# A minibinder against the surface of ThiS

On ThiS, a bacterial thiamine biosynthesis protein, the binder covered a patch of aromatic strand residues, neighbouring loops bearing both charged and nonpolar side chains, and a tail of isoleucines and glycines.

Target sequence: MKIMKISIVLEGYLKDKYSFSPIELNYSKAVTIHKILEEAKISSADIFFIKVEDSLVKEDYFVRKSCKIKLFPIIGGG

Starting binder, 87 residues: NNNNPNVITMRDLMRFADKQMAVGGGDPEYRRLYLRLRRAYGEDPDEFLRVLDEMVDFFRRKYGKRRAEEVDLLRMARDFLARSLRQ

In silico complex, binder last:
């Protein structure tokens, strides 16, 4: 049985809001970004841009293999 | 159809602008860009893209190096939309 290791890296103001970056999660099945955010306790309202490796994706993207996910907030707020 | 989760759409970028308005809408230059963007949404794709270019420039001026990667991602998303609209 294969275990996917998902590494989450937070960027911008998210680094300050979620002080426990990076986050690592394990899955035995394909999983959406939405589910990953839920389990990591990261509010999707904070997240606008999602990068899986070098590709921009949306929350309904299925992650099927071990990867690094970078999460970016909206630009403003300051 | 919307079965490709990797495709950046006009709706995705309008949602970005809405979220940005909710957090940083106190800047009147941003509000003017936002109103232009909303007016173009669904009506004038070329104007929509032009306003996004102006938003990228605005964010670069306002946030500089601190948010450079986020601004570059907005530009990348705008470029994806522009390519998809030429199809």
């Amino acid at each position: 049985m294969k275990i996917m290791k998902i590494s989450i890296v937070l960027e911008g103001y998210l680094k300050d809001k979620y002080s426990f970056s990076p986050i690592e999660l394990n899955y035995s099945k394909a999983v959406t970004i939405h589910k990953i955010l839920e389990e990591a306790k990261i509010s999707s309202a904070d997240i606008f841009f999602i990068k899986v490796e070098d590709s921009l994706v949306k929350e309904d993207y299925f992650v099927r293999k071990s990867c690094k996910i970078k999460l970016f907030p909206i630009i403003g707020g300051g | 159809n919307n079965n490709n989760p990797n495709v950046i759409t006009m709706r995705d970028l309008m949602r970005f602008a809405d979220k940005q308005m909710a957090v940083g809408g106190g800047d009147p230059e941003y509000r003017r860009l936002y109103l232009r963007l909303r007016r173009a949404y669904g009506e004038d794709p070329d104007e929509f893209l032009r306003v996004l270019d102006e938003m990228v420039d605005f964010f670069r001026r306002k946030y500089g190096k601190r948010r450079a990667e986020e601004v570059d991602l907005l530009r990348m998303a705008r470029d994806f939309l522009a390519r998809s609209l030429r199809q």

All structures and binding changes described here were predicted by computation, not observed in experiments.

Binder helices 1 and 4 covered target Phe48, Phe49 and Phe72 and, with helix 3, surrounded target Ile75. The binder's N-terminal loop lay beside target Lys58 and Tyr61. Each trial mutated the template, the best design so far, and was compared with it.

## Trial 1: R67L/E69Q

R67L/E69Q, in helix 4, left predicted binding about the same. Leucine touched target Ile75 as arginine had. Binder Glu69 had paired with target Lys70 while lying near the like-charged Glu11; glutamine only grazed both. Losing an attraction and a repulsion together may have balanced out.

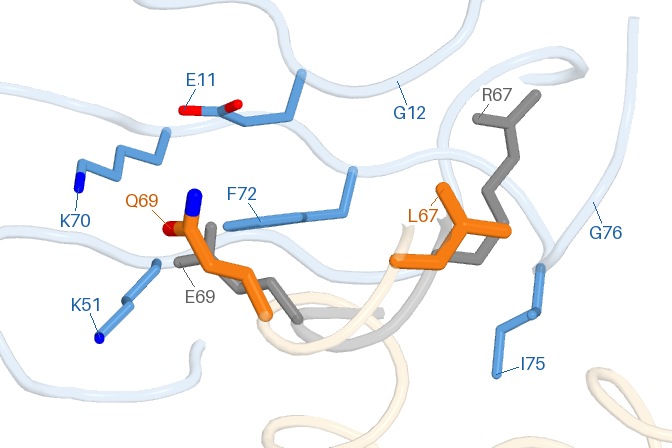
R67L/E69Q near target Glu11, Lys70, Phe72 and Ile75, with old side chains gray, new ones orange and target residues blue. These views use one predicted model apiece and draw its polar contacts as dashes; the text goes by what most predictions agree on, which may be fewer bonds.

## Trial 2: N6K/F80Y

N6K/F80Y ranked level with the template. In the binder's loop, Lys6 gave up asparagine's contact with target Tyr61, while in helix 4, Tyr80 kept an aromatic ring against target Leu56.

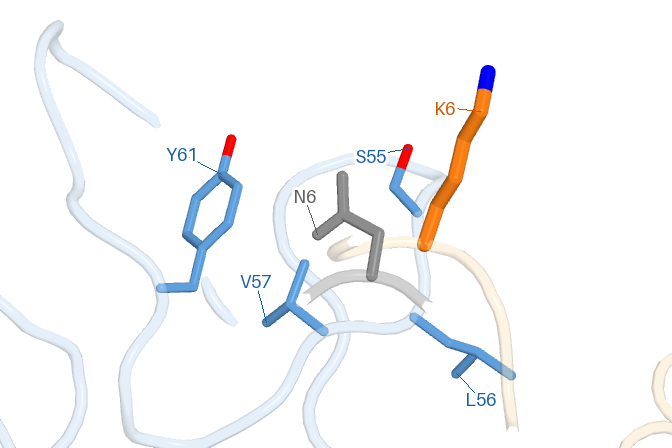
N6K with target Leu56 and Tyr61.

## Trial 3: E70M

E70M was predicted to make little difference. From helix 4, glutamate had touched target Phe72; methionine also reached Phe49, Pro73 and Ile75, and binder Glu69 gained a salt bridge to target Lys51. The contacts did not explain why this brought no benefit.

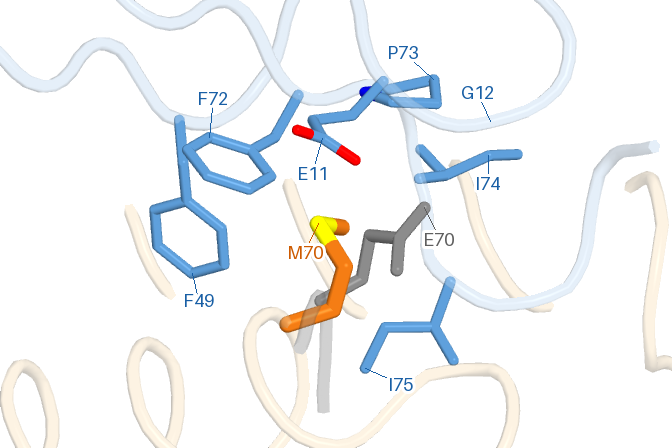
E70M with target Phe49, Phe72, Pro73 and Ile75.

## Trial 4: Y63F

Y63F, in helix 3, ranked about the same. The ring still rested on target Ile75 and Gly76, suggesting that the hydroxyl was dispensable. Elsewhere, binder Asn6 left target Tyr61, and binder Leu73 left target Leu56.

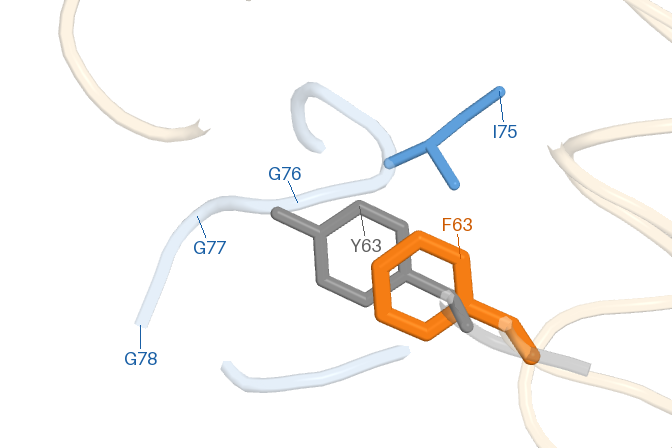
Y63F beside target Ile75 and Gly76.

## Trial 5: Y63H

Y63H had no clear effect on predicted binding. The smaller, more polar ring lost target Gly76 but retained Ile75, the contact shared by all three residues tried here.

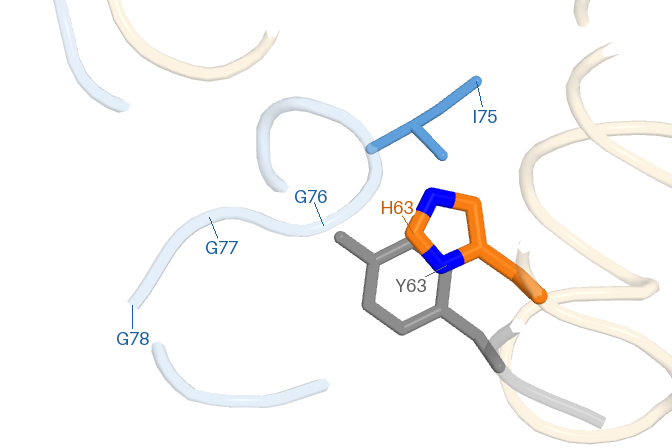
Y63H beside target Ile75 and Gly76.

## Trial 6: L74Q

L74Q, in helix 4, was predicted to impair binding. Leucine had lain against target Phe49 and Ile75. The mutant could not be placed reliably on the target, so its contacts were unknown, but a polar amide probably suited this hydrophobic site poorly.

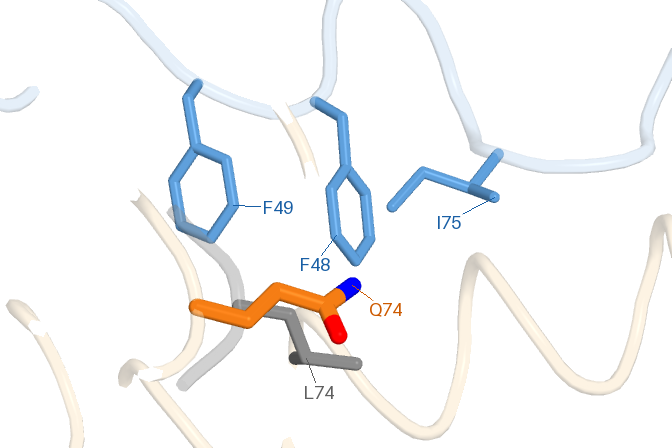
L74Q with target Phe49 and Ile75.

## Trial 7: F80Q

F80Q ranked better and replaced the starting design as the template. Phenylalanine had pressed against target Leu56, which glutamine scarcely reached. Since tyrosine had kept that contact without benefit in trial 2, a bulky ring may have fitted awkwardly here.

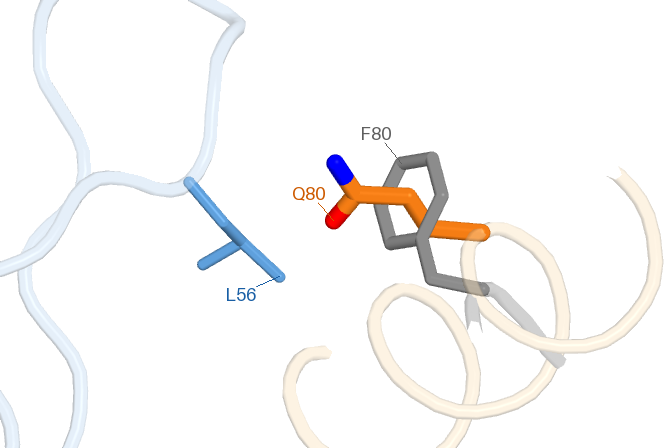
F80Q beside target Leu56.

## Trial 8: R67M

R67M ranked alongside the new template. Arginine had only brushed target Gly12, Ile75 and Gly76, whereas methionine settled against Ile75. The binder's loop gained hydrogen bonds to target Lys58, but binder Leu74 lost target Ile75, possibly offsetting the gains.

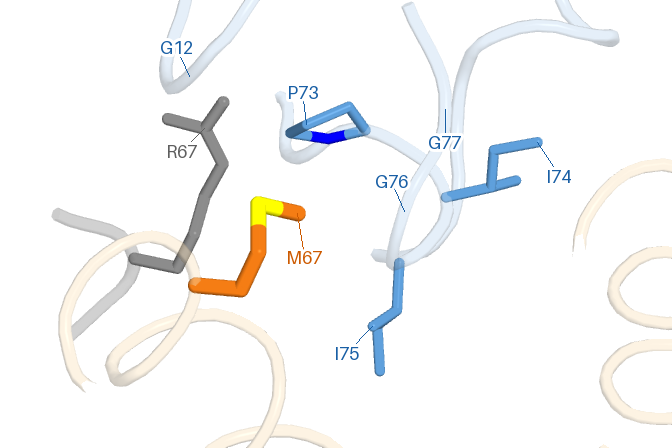
R67M with target Gly12, Ile75 and Gly76.

## Trial 9: L73A

L73A was predicted to improve binding greatly and was carried forward. Leucine had contacted target Phe49, Leu56 and Phe72; alanine kept only the two rings. Binder Met76 now reached target Lys51, and binder Glu69 touched target Glu11. The small, helix-favoring side chain may have let helix 4 sit closer.

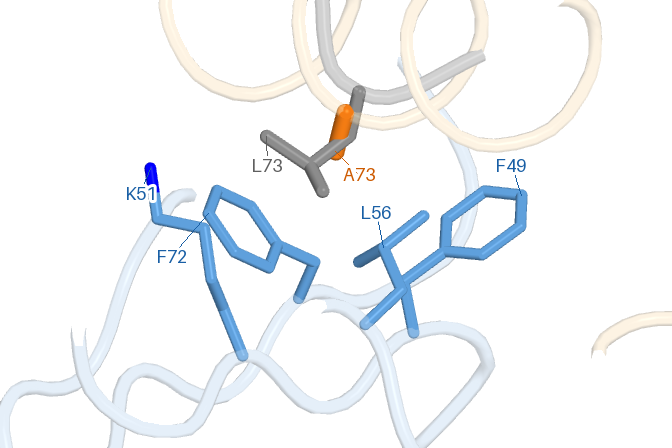
L73A with target Phe49, Lys51, Leu56 and Phe72.

## Trial 10: N6M

N6M left the ranking essentially unchanged. Methionine kept target Tyr61 and exchanged Lys58 for Asp60, consistent with a tolerant position in the binder's loop.

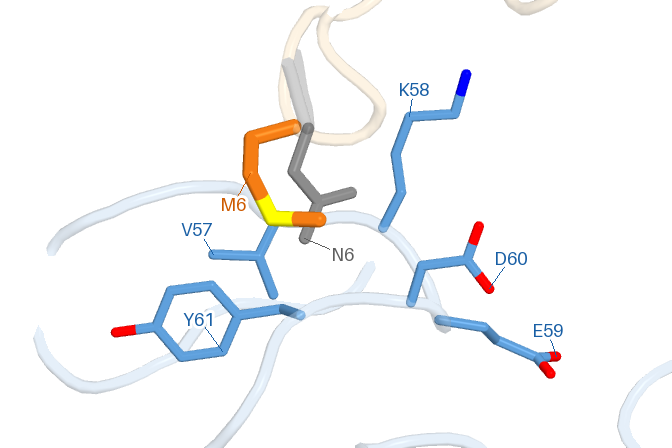
N6M near target Lys58, Asp60 and Tyr61.

## Trial 11: K19A/V71I

The K19A/V71I variant was predicted to bind better and became the template. Both positions kept their partners: target Phe48 for Ala19 in helix 1, and target Ile75 for Ile71 in helix 4. Binder Arg15 gained a hydrogen bond to the backbone of target Ile47, while binder Asp12 and Arg67 gained contacts with target Lys58 and Ile75, respectively. Either removing a long, charged side chain or enlarging a nonpolar one could have helped; neither was tested alone.

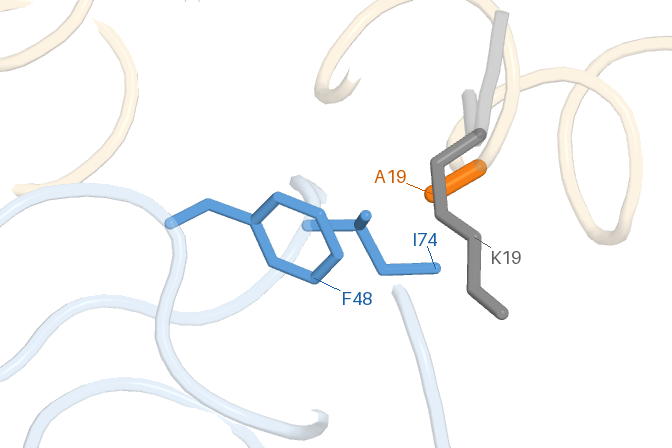
K19A with target Phe48 and Ile74.

## Trial 12: F16R

F16R, in helix 1, ranked far worse. Phenylalanine had spanned target Phe48, Phe49, Ile74 and Ile75. Arginine kept the rings and hydrogen-bonded to the Phe48 backbone but lost both isoleucines, and binder Arg15 lost its hold on target Ile47 and Phe48. One hydrogen bond probably could not repay the cost of placing a charge in this nonpolar cluster.

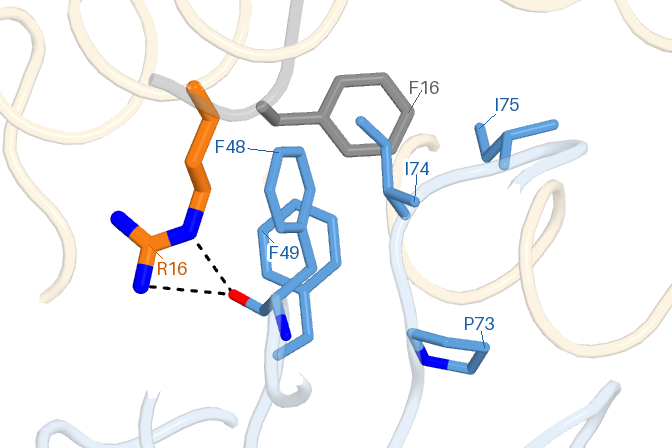
F16R among target Phe48, Phe49, Ile74 and Ile75.

## Trial 13: Q20Y

With Q20Y, in helix 1, the design was predicted to bind worse. Tyrosine touched target Ile74 and Ile75 but lacked glutamine's hydrogen bond to the Ile75 backbone. The bond from binder Arg15 to target Ile47 also disappeared. Added nonpolar surface apparently did not replace these polar anchors.

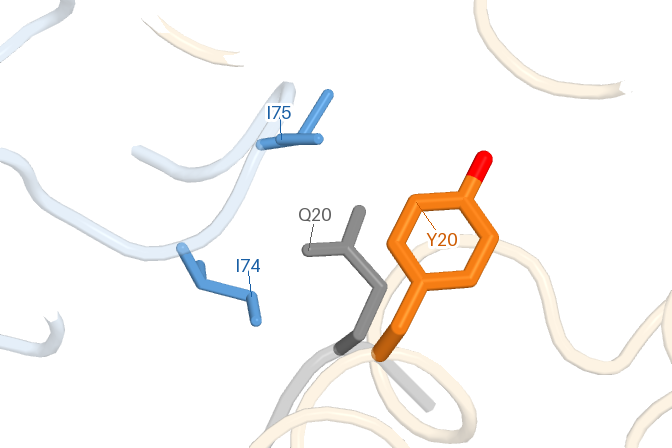
Q20Y beside target Ile74 and Ile75.

## Trial 14: V23N

V23N, in helix 1, was neutral for predicted binding. Valine had touched target Ile74 and Gly76, and asparagine kept only Ile74. A new hydrogen bond from binder Asn6 to the backbone of target Tyr61 may have compensated.

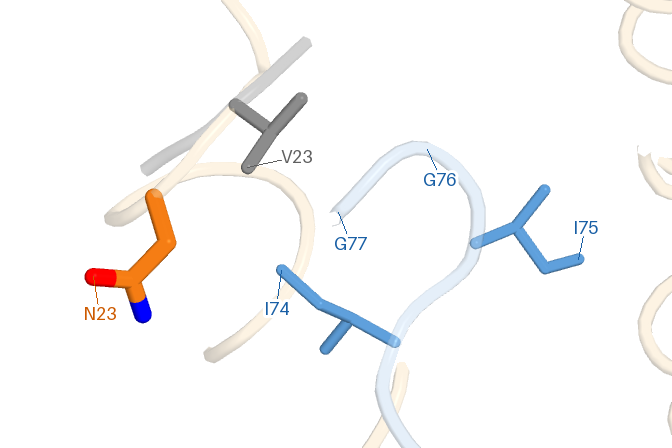
V23N near target Ile74 and Gly76.

## Trial 15: Q20M/E70W

Q20M/E70W was predicted to impair binding severely. Methionine touched target Phe48 and Ile74 but could not keep the bond to the Ile75 backbone. Tryptophan spread from target Phe72 onto Phe48, Phe49 and Ile75 and hydrogen-bonded to the Pro73 backbone. Meanwhile, binder Leu13 and Arg15 lost target contacts. The missing glutamine bond, crowding of helix 1 by the indole, or both could have been responsible.

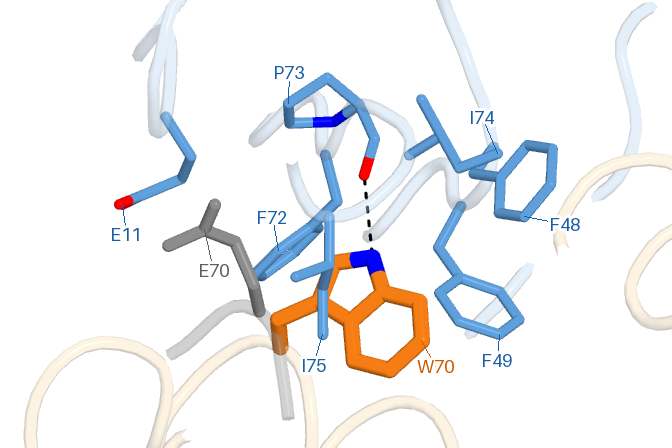
E70W with target Phe48, Phe49, Phe72, Pro73 and Ile75.

## Trial 16: V23H

V23H ranked about equal to the template. Histidine kept valine's contacts, reached target Gly77 and hydrogen-bonded to the Gly76 backbone. Binder Asn6 and Glu70 also gained bonds to the target backbone. These may merely have replaced bonds to water.

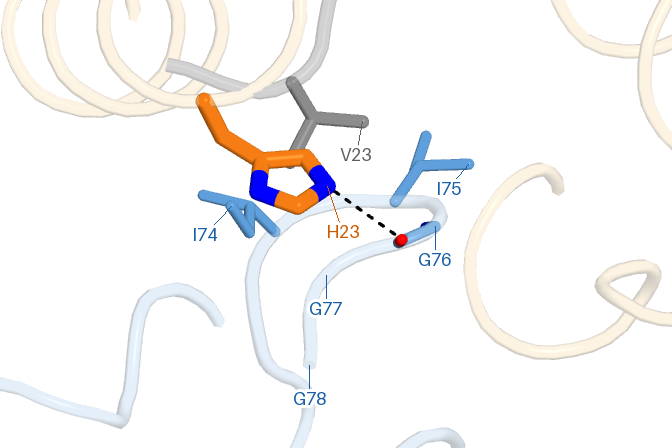
V23H with target Ile74, Gly76 and Gly77.

## The resulting design

The best design, from trial 11, carried K19A/V71I/L73A/F80Q. It ranked far better than the start, and its interface was predicted with confidence.

Final sequence: NNNNPNVITMRDLMRFADAQMAVGGGDPEYRRLYLRLRRAYGEDPDEFLRVLDEMVDFFRRKYGKRRAEEIDALRMARDQLARSLRQ

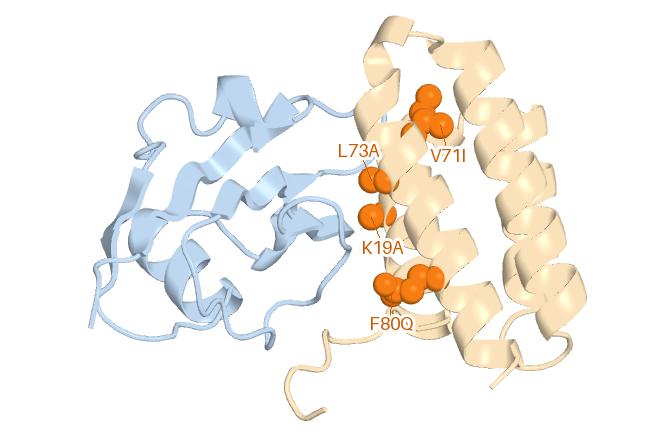
The whole final complex, with the target pale blue, the binder pale orange and side chains that differ from the start as orange spheres.

## What ThiS wants from a binder

The predictions favored a hydrophobic core, with binder Phe16 and Leu74 against target Phe49 and Ile75. Beside it, they favored side chains that hydrogen-bond to the target backbone: binder Gln20 and perhaps Arg15, which was never mutated.

Near target Leu56, less bulk ranked better, with alanine at binder position 73 and glutamine at 80. Binder Ala19 and Ile71 were favored as a pair, while positions 6, 23, 63 and 67 tolerated the alternatives tried.

The changes to avoid, by these predictions, were charged or polar replacements in the core and the loss of binder Gln20. Extra contacts alone were a poor guide, since larger side chains at binder positions 23 and 70 touched more of the target without improving predicted binding.